The target is the HPr-rel-A system PqqD family peptide chaperone from a Bacteroidales bacterium.

Target sequence: MKVNQSIAISENGFIFNPITGDTFTLNDSGFQILTMLKSGKSQDEIKDKLLSEYEVDELVLERYLQDFISDLKRNNLLLEE

Starting minibinder sequence: SPNSDSFGLKRMGQPKTKEQLKALFKKEFGKGLTPEQYADLERILDILADHFEKGNLTAEEVFQFISEWMKKLQ

Predicted complex (target, then binder):
Amino acid sequence: MKVNQSIAISENGFIFNPITGDTFTLNDSGFQILTMLKSGKSQDEIKDKLLSEYEVDELVLERYLQDFISDLKRNNLLLEE
Amino acid sequence: SPNSDSFGLKRMGQPKTKEQLKALFKKEFGKGLTPEQYADLERILDILADHFEKGNLTAEEVFQFISEWMKKLQ
Repeated sequence: MKVNQSIAISENGFIFNPITGDTFTLNDSGFQILTMLKSGKSQDEIKDKLLSEYEVDELVLERYLQDFISDLKRNNLLLEE
Repeated sequence: SPNSDSFGLKRMGQPKTKEQLKALFKKEFGKGLTPEQYADLERILDILADHFEKGNLTAEEVFQFISEWMKKLQ
């Protein structure tokens, strides 16, 4: 999976999809995850990074991360390939 | 904490008019600006939104221009 290369992302987490005209915002954690995805990190690498920075249950984090990735795909911000 | 909240993905809509583009971009790009910087943002957006309404710029081009301007504030 990869971040849709057509989207524009501001430094403060404001997102524009020029194909659909849709705009989005992310909170700080969501922006951090999107940035790691854009840099080529896998979901497991992102999970390990977040576990090292936050005191969080691994299974809960994995579920939240999977749900977030699904939402990104549903909104054409992340592509399957 | 990434666990206490969802990761905050919110759809903000598609700006289709000059007024919608100005309101949305001022709100979202304007977060965290000083009063002087915010006044500069408003002035720049007035100009770019006029071009958007006339068909001289797309919403994407306005977004990219503001994003580049914001980088110079850092």

All structures and binding effects here are computed and would need experiments to confirm them.

## Step 1

If the starting binder acquires K10L and F63E, which way does predicted binding move?

Prediction: Sharply downward. Originally, the binder's strand residue K10 pairs backbones with target T25, while F63 in helix 3 rests against target A8, F14, I15 and F16. The variant has no reliable placement, and neither mutation can be blamed alone.

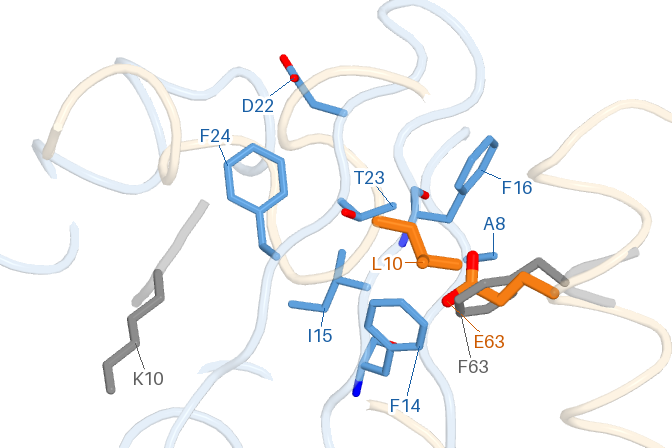
K10L and F63E overlaid on the earlier pose, with old side chains gray, new ones orange and target residues, including F14, F16 and F24, blue. The close-ups each come from a single predicted structure, whose polar contacts are dashed; the description keeps to bonds found in a majority of the models.

## Step 2

Is the L24V, F25R, F63L variant modelled as stronger or weaker than the current lead?

Prediction: Weaker. Binder L24 and F25 in helix 1 join F63 around target F14. Shrinking two of these side chains and charging the third may disrupt that hydrophobic cluster, though the new contacts are uncertain.

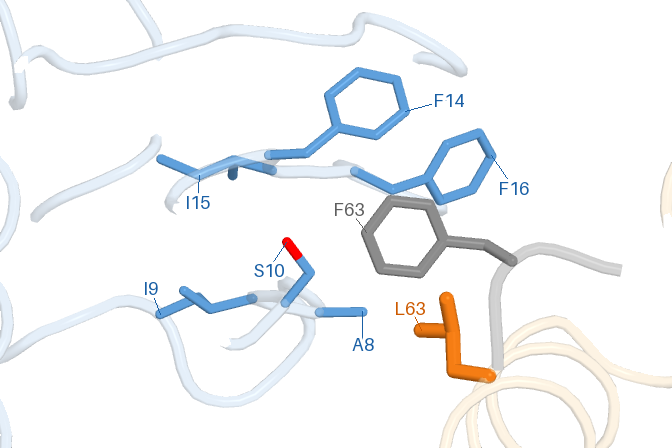
F63L overlaid on the earlier pose, near target A8, F14 and F16.

## Step 3

Would P2R with E60Q be expected to weaken the binder?

Prediction: Yes, it comes out weaker. Binder P2, in the opening loop, touches target Y54, and E60 in helix 3 lies against target F16 and P18. Either set of contacts could suffer, but the variant docks too uncertainly to tell.

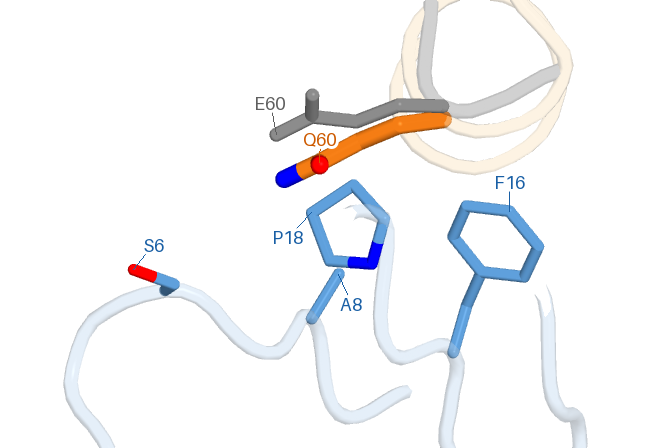
E60Q near target F16 and P18.

## Step 4

Is predicted binding lost with A59L?

Prediction: Yes, it declines steeply. The binder's small A59, in helix 3, sits against target F16. Leucine yields no dependable complex, suggesting that its extra bulk does not fit.

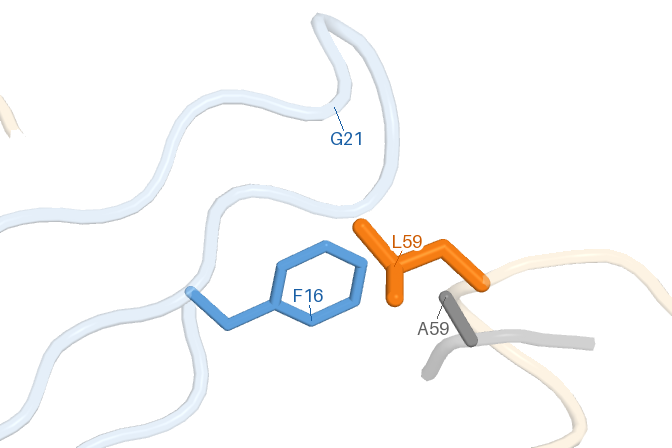
A59L near target F16 and G21.

## Step 5

Does the G8L, L24M, A59Y variant retain less computed affinity than the current lead?

Prediction: Yes, far less. Binder loop residue G8 only grazes target T25 to N27, L24 meets target F14 and T23, and A59 meets target F16. The new arrangement is unresolved. Crowding at 59 would fit step 4, although the other mutations may contribute.

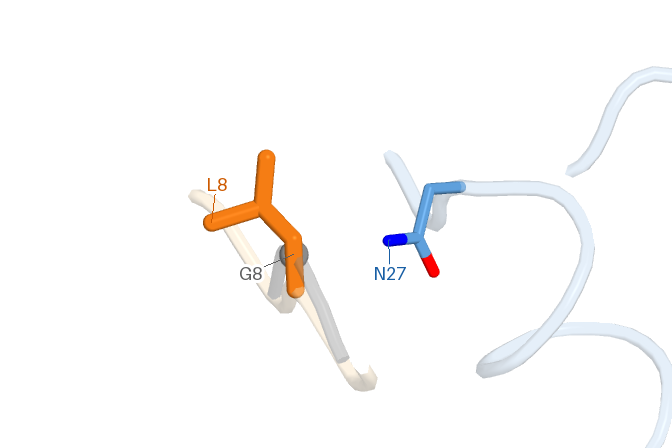
G8L beside target N27.

## Step 6

If the current lead acquires E60D and F63Y, where does modelled binding go?

Prediction: Downward, most likely. Aspartate shortens the side chain reaching target F16 and P18, and tyrosine adds a hydroxyl to the ring beside target A8 and F14. Either might disturb packing, but no trustworthy pose shows how.

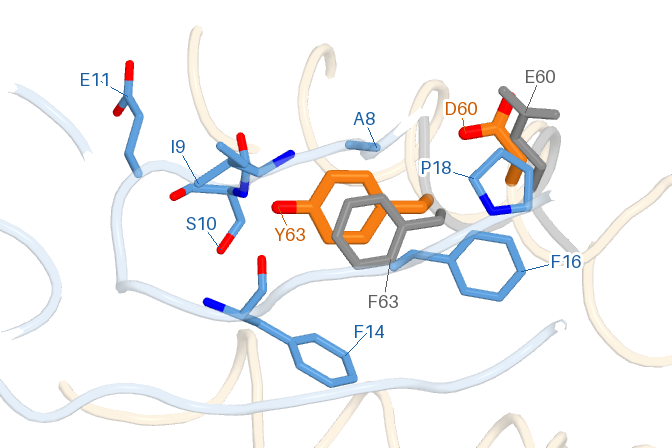
E60D and F63Y overlaid on the earlier pose, near target A8, F14, F16 and P18.

## Step 7

Which better describes the K10F variant in the predictions: stronger than the current lead, or weaker?

Prediction: Stronger, and it becomes the current lead. Binder position 10 keeps its backbone hydrogen bond to target T25 and now also lays a ring against that residue, a plausible source of the gain. The opening loop shifts too: binder F7 gains target L50 and L61 but loses its backbone bond to target N27.

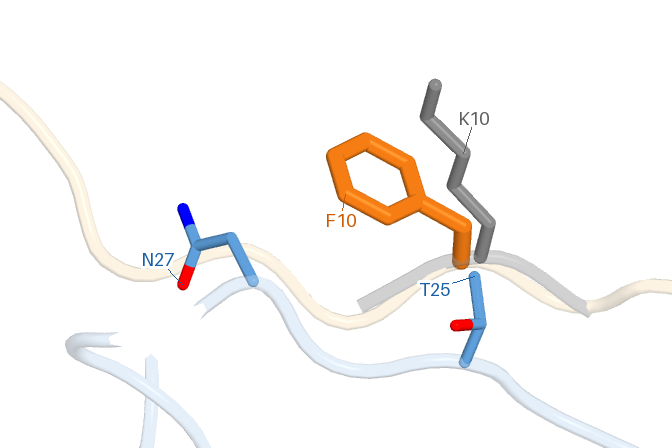
K10F beside target T25 and N27.

## Step 8

Is computed binding lost with F10R, E28Y and F63E?

Prediction: No, it rises greatly, and all three are carried forward. Binder R10 gives up the ring packing but keeps the backbone bond to target T25. In helix 1, Y28 still covers target F14 and T25, loses glutamate's hydrogen bond to T25 and bonds to the backbone of target N12.

Binder E63 leaves target F14, I15 and F16, stays against A8 and hydrogen-bonds to the backbone of target I9. These polar links may help position the helices, but no mutation is isolated. F63E also appears in the steep loss of step 1, so its companions seem to matter.

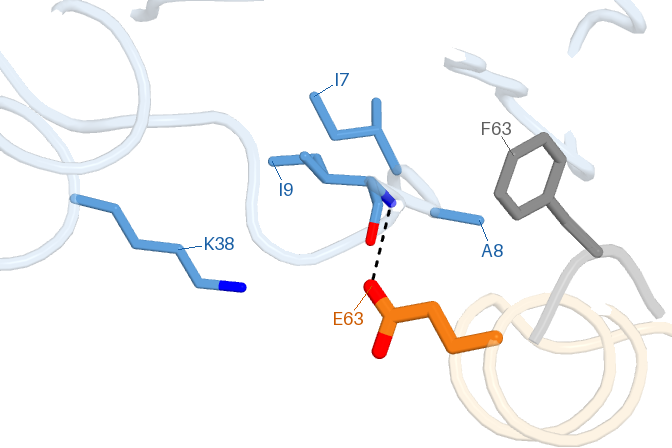
F63E near target A8 and I9, with the old binder overlaid on the new pose.

## Step 9

Might S4D make this a weaker predicted binder?

Prediction: Not weaker, just equivalent, and the current lead stays. Binder loop residue S4 touches target Y64, whereas aspartate finds no lasting partner. Binder P2 also lets go of target Y54, so both contacts appear dispensable.

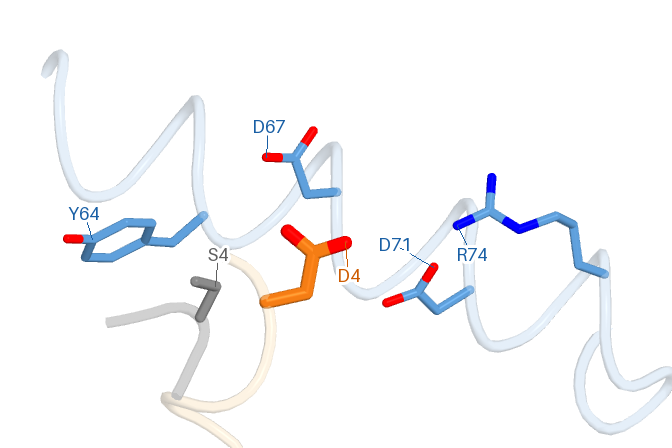
S4D near target Y64 and D67.

## Step 10

Does the P2A, M12N variant retain less modelled affinity than the current lead?

Prediction: Yes, much less. Binder P2 touches target Y54 and L61, while strand residue M12 pairs backbones with target T23 and nestles among F14, F24 and T25. The variant cannot be placed reliably. A short, polar asparagine probably suits that largely nonpolar site poorly, though P2A may share the blame.

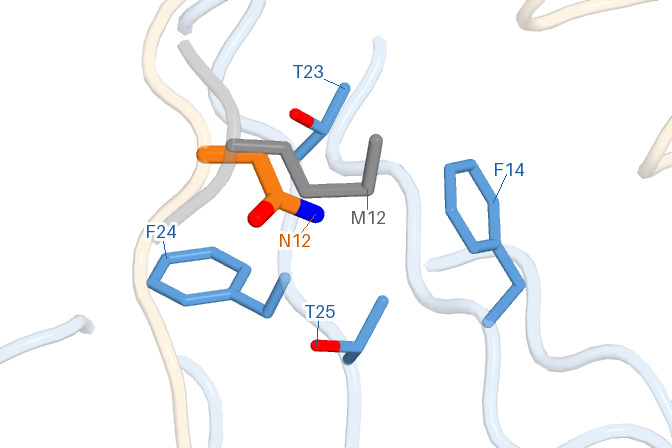
M12N among target F14, T23, F24 and T25.

## Step 11

Suppose the current lead gains S4D, P15A and M70E: which way does predicted binding move?

Prediction: Probably nowhere, and none is kept. Binder loop position 15 trades packing against target G21 for a backbone bond to it, and E70 in helix 3 bonds to target N12, which methionine only brushes. Losses may offset this: D4 leaves target Y64, and binder R11 and Q14 lose hydrogen bonds to target N75 and D22, respectively.

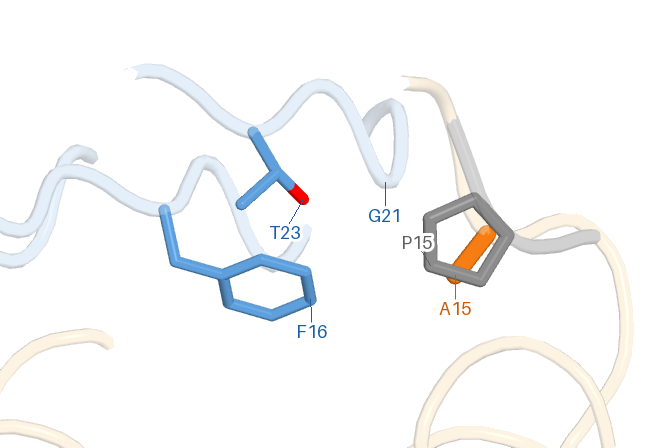
P15A near target F16, G21 and T23.

## Step 12

Is the P15A, F65Y variant computed to be stronger or weaker than the current lead?

Prediction: Stronger, and both mutations are kept. Unlike proline, alanine has a backbone NH, and A15 again bonds to target G21, plausibly extending the strand pairing. Position 65 in helix 3 has no persistent target contact before or after, while binder Y28 and M70 gain packing against target N12. Since P15A also appears in the flat step 11, it cannot take sole credit.

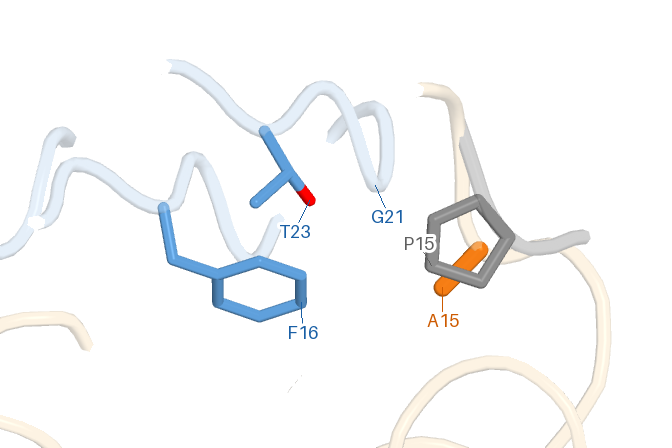
P15A beside target G21, with F16 and T23.

## Step 13

Would R11S, Q14M and A59P be expected to weaken binding?

Prediction: No, it is about equal, and the current lead stands. On the binder strand, S11 loses the salt bridge to target D22 but still touches F24, and M14 loses the bond to target T20 but still touches G21. Like alanine in the current lead, P59 meets target S6, I7 and A8, and it adds P18. The lost polar contacts may be minor, or compensated.

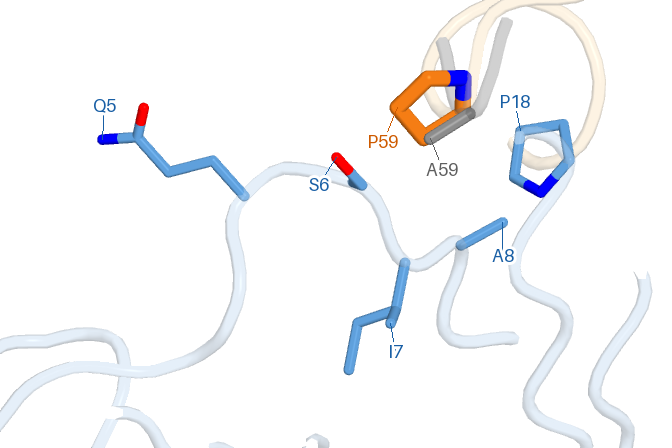
A59P near target S6, I7, A8 and P18.

## Step 14

Is modelled binding lost with S6E and A59Y?

Prediction: Yes, it falls heavily. Binder loop residue S6 makes a backbone hydrogen bond with target N27, and A59 fits against target S6 to A8. No credible pose remains. Bulk at 59 is again a suspect, although S6E is never tested alone.

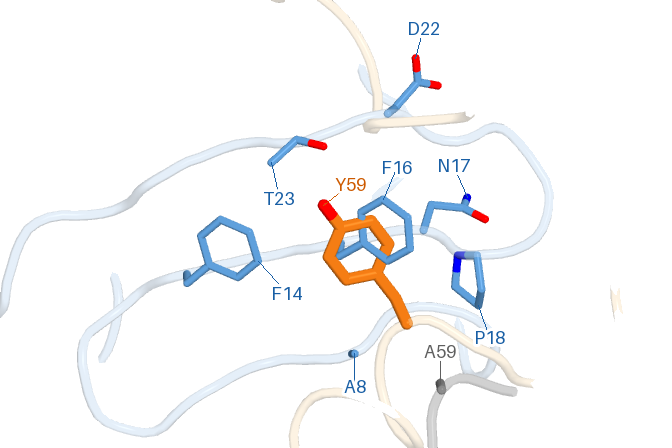
A59Y overlaid on the earlier pose, near target A8, F16 and P18.

## Step 15

Does the L24I variant retain less predicted affinity than the current lead?

Prediction: No, about the same, so leucine stays. Binder L24 now only skims target F14 and T23. Isoleucine, similarly hydrophobic, makes fuller contact with both, without evident benefit.

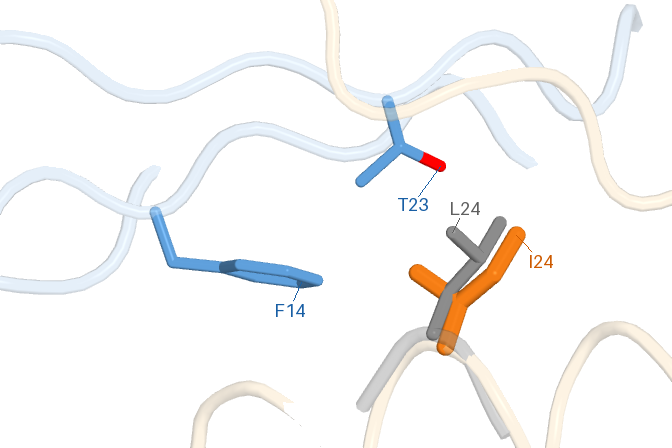
L24I beside target F14 and T23.

## Step 16

If the current lead takes on F7Y, R10V and A15N, where does computed binding go?

Prediction: Far downward. Binder F7 lies in a mostly hydrophobic site including target I33, Y64, L65 and F68, while R10 and A15 pair backbones with target T25 and G21. The variant's placement is uncertain. Burying a hydroxyl at 7 or enlarging 15 could be costly, but the three effects cannot be separated.

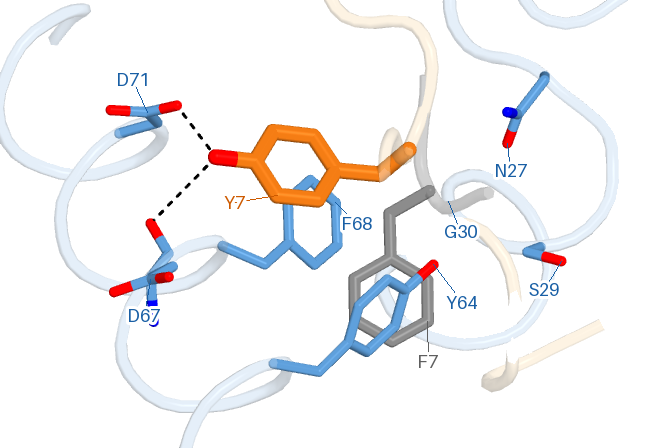
F7Y near target N27, Y64 and F68.

## Step 17

Might A15Q make this a weaker binder in the predictions?

Prediction: Yes, far weaker. Binder A15 bonds to the backbone of target G21, and with glutamine no convincing complex forms. Glutamine has the same backbone NH, so its larger, polar side chain is the likely problem.

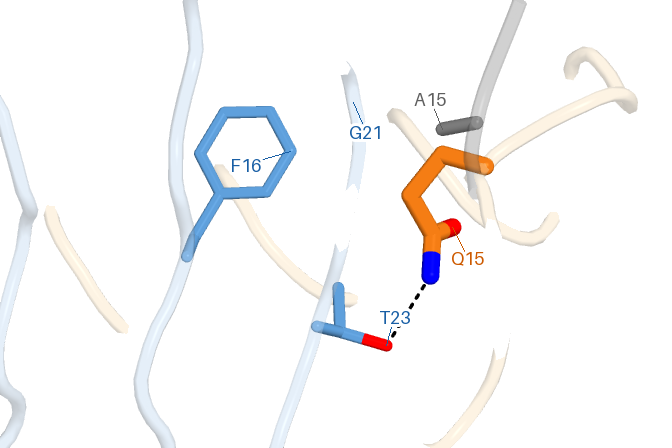
A15Q near target F16, G21 and T23.

## Step 18

Is predicted binding lost with R10A?

Prediction: No, it is preserved, and the current lead is unchanged. Alanine keeps the backbone bond to target T25, suggesting that the arginine side chain adds little.

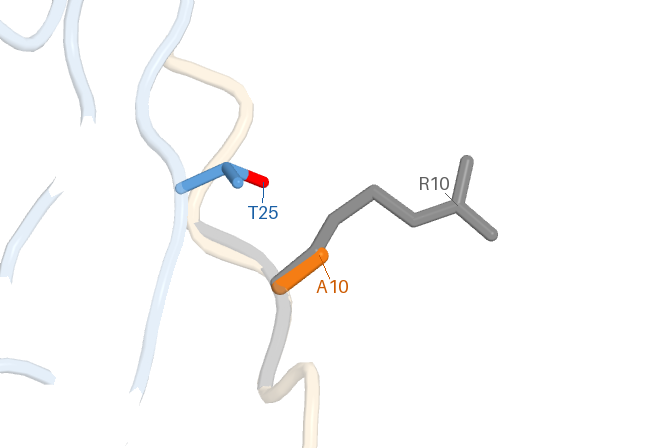
R10A beside target T25.

## What the predictions favor

The best design comes from step 12. It carries K10R, P15A, E28Y, F63E and F65Y, has a confidently modelled interface and is predicted to bind far better than the start.

Final sequence: SPNSDSFGLRRMGQAKTKEQLKALFKKYFGKGLTPEQYADLERILDILADHFEKGNLTAEEVEQYISEWMKKLQ

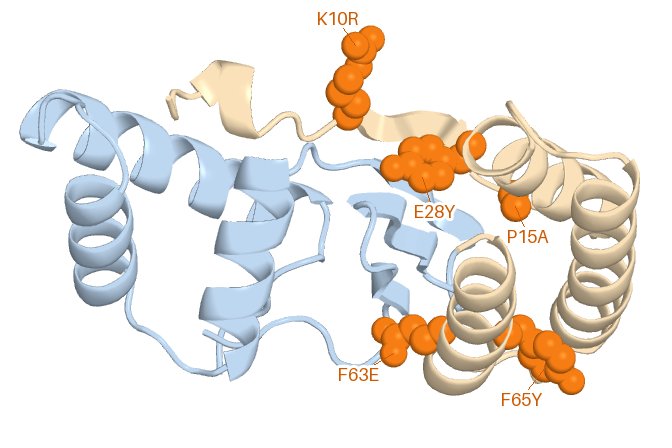
The final complex, with the target pale blue, the binder pale orange and side chains that differ from the start as orange spheres.

The predictions favor a binder whose backbone, from position 7 to 15, pairs with target N27, T25, T23 and G21. Along that stretch, position 10 accepts arginine or alanine, and position 15 does best with a small alanine. Hydrophobic F7 and M12 look like anchors, though each is changed only alongside other mutations.

On the binder's helices, the favored design covers target F14 with aromatic F25, Y28 and F29, and reaches the target backbone through Y28 and E63, a pair supported only in combination. Position 59 suits a compact residue, alanine or possibly proline. The predictions argue against bulk at 59, larger polar side chains at 15 and, more tentatively, added polarity at 7, 12 and 25.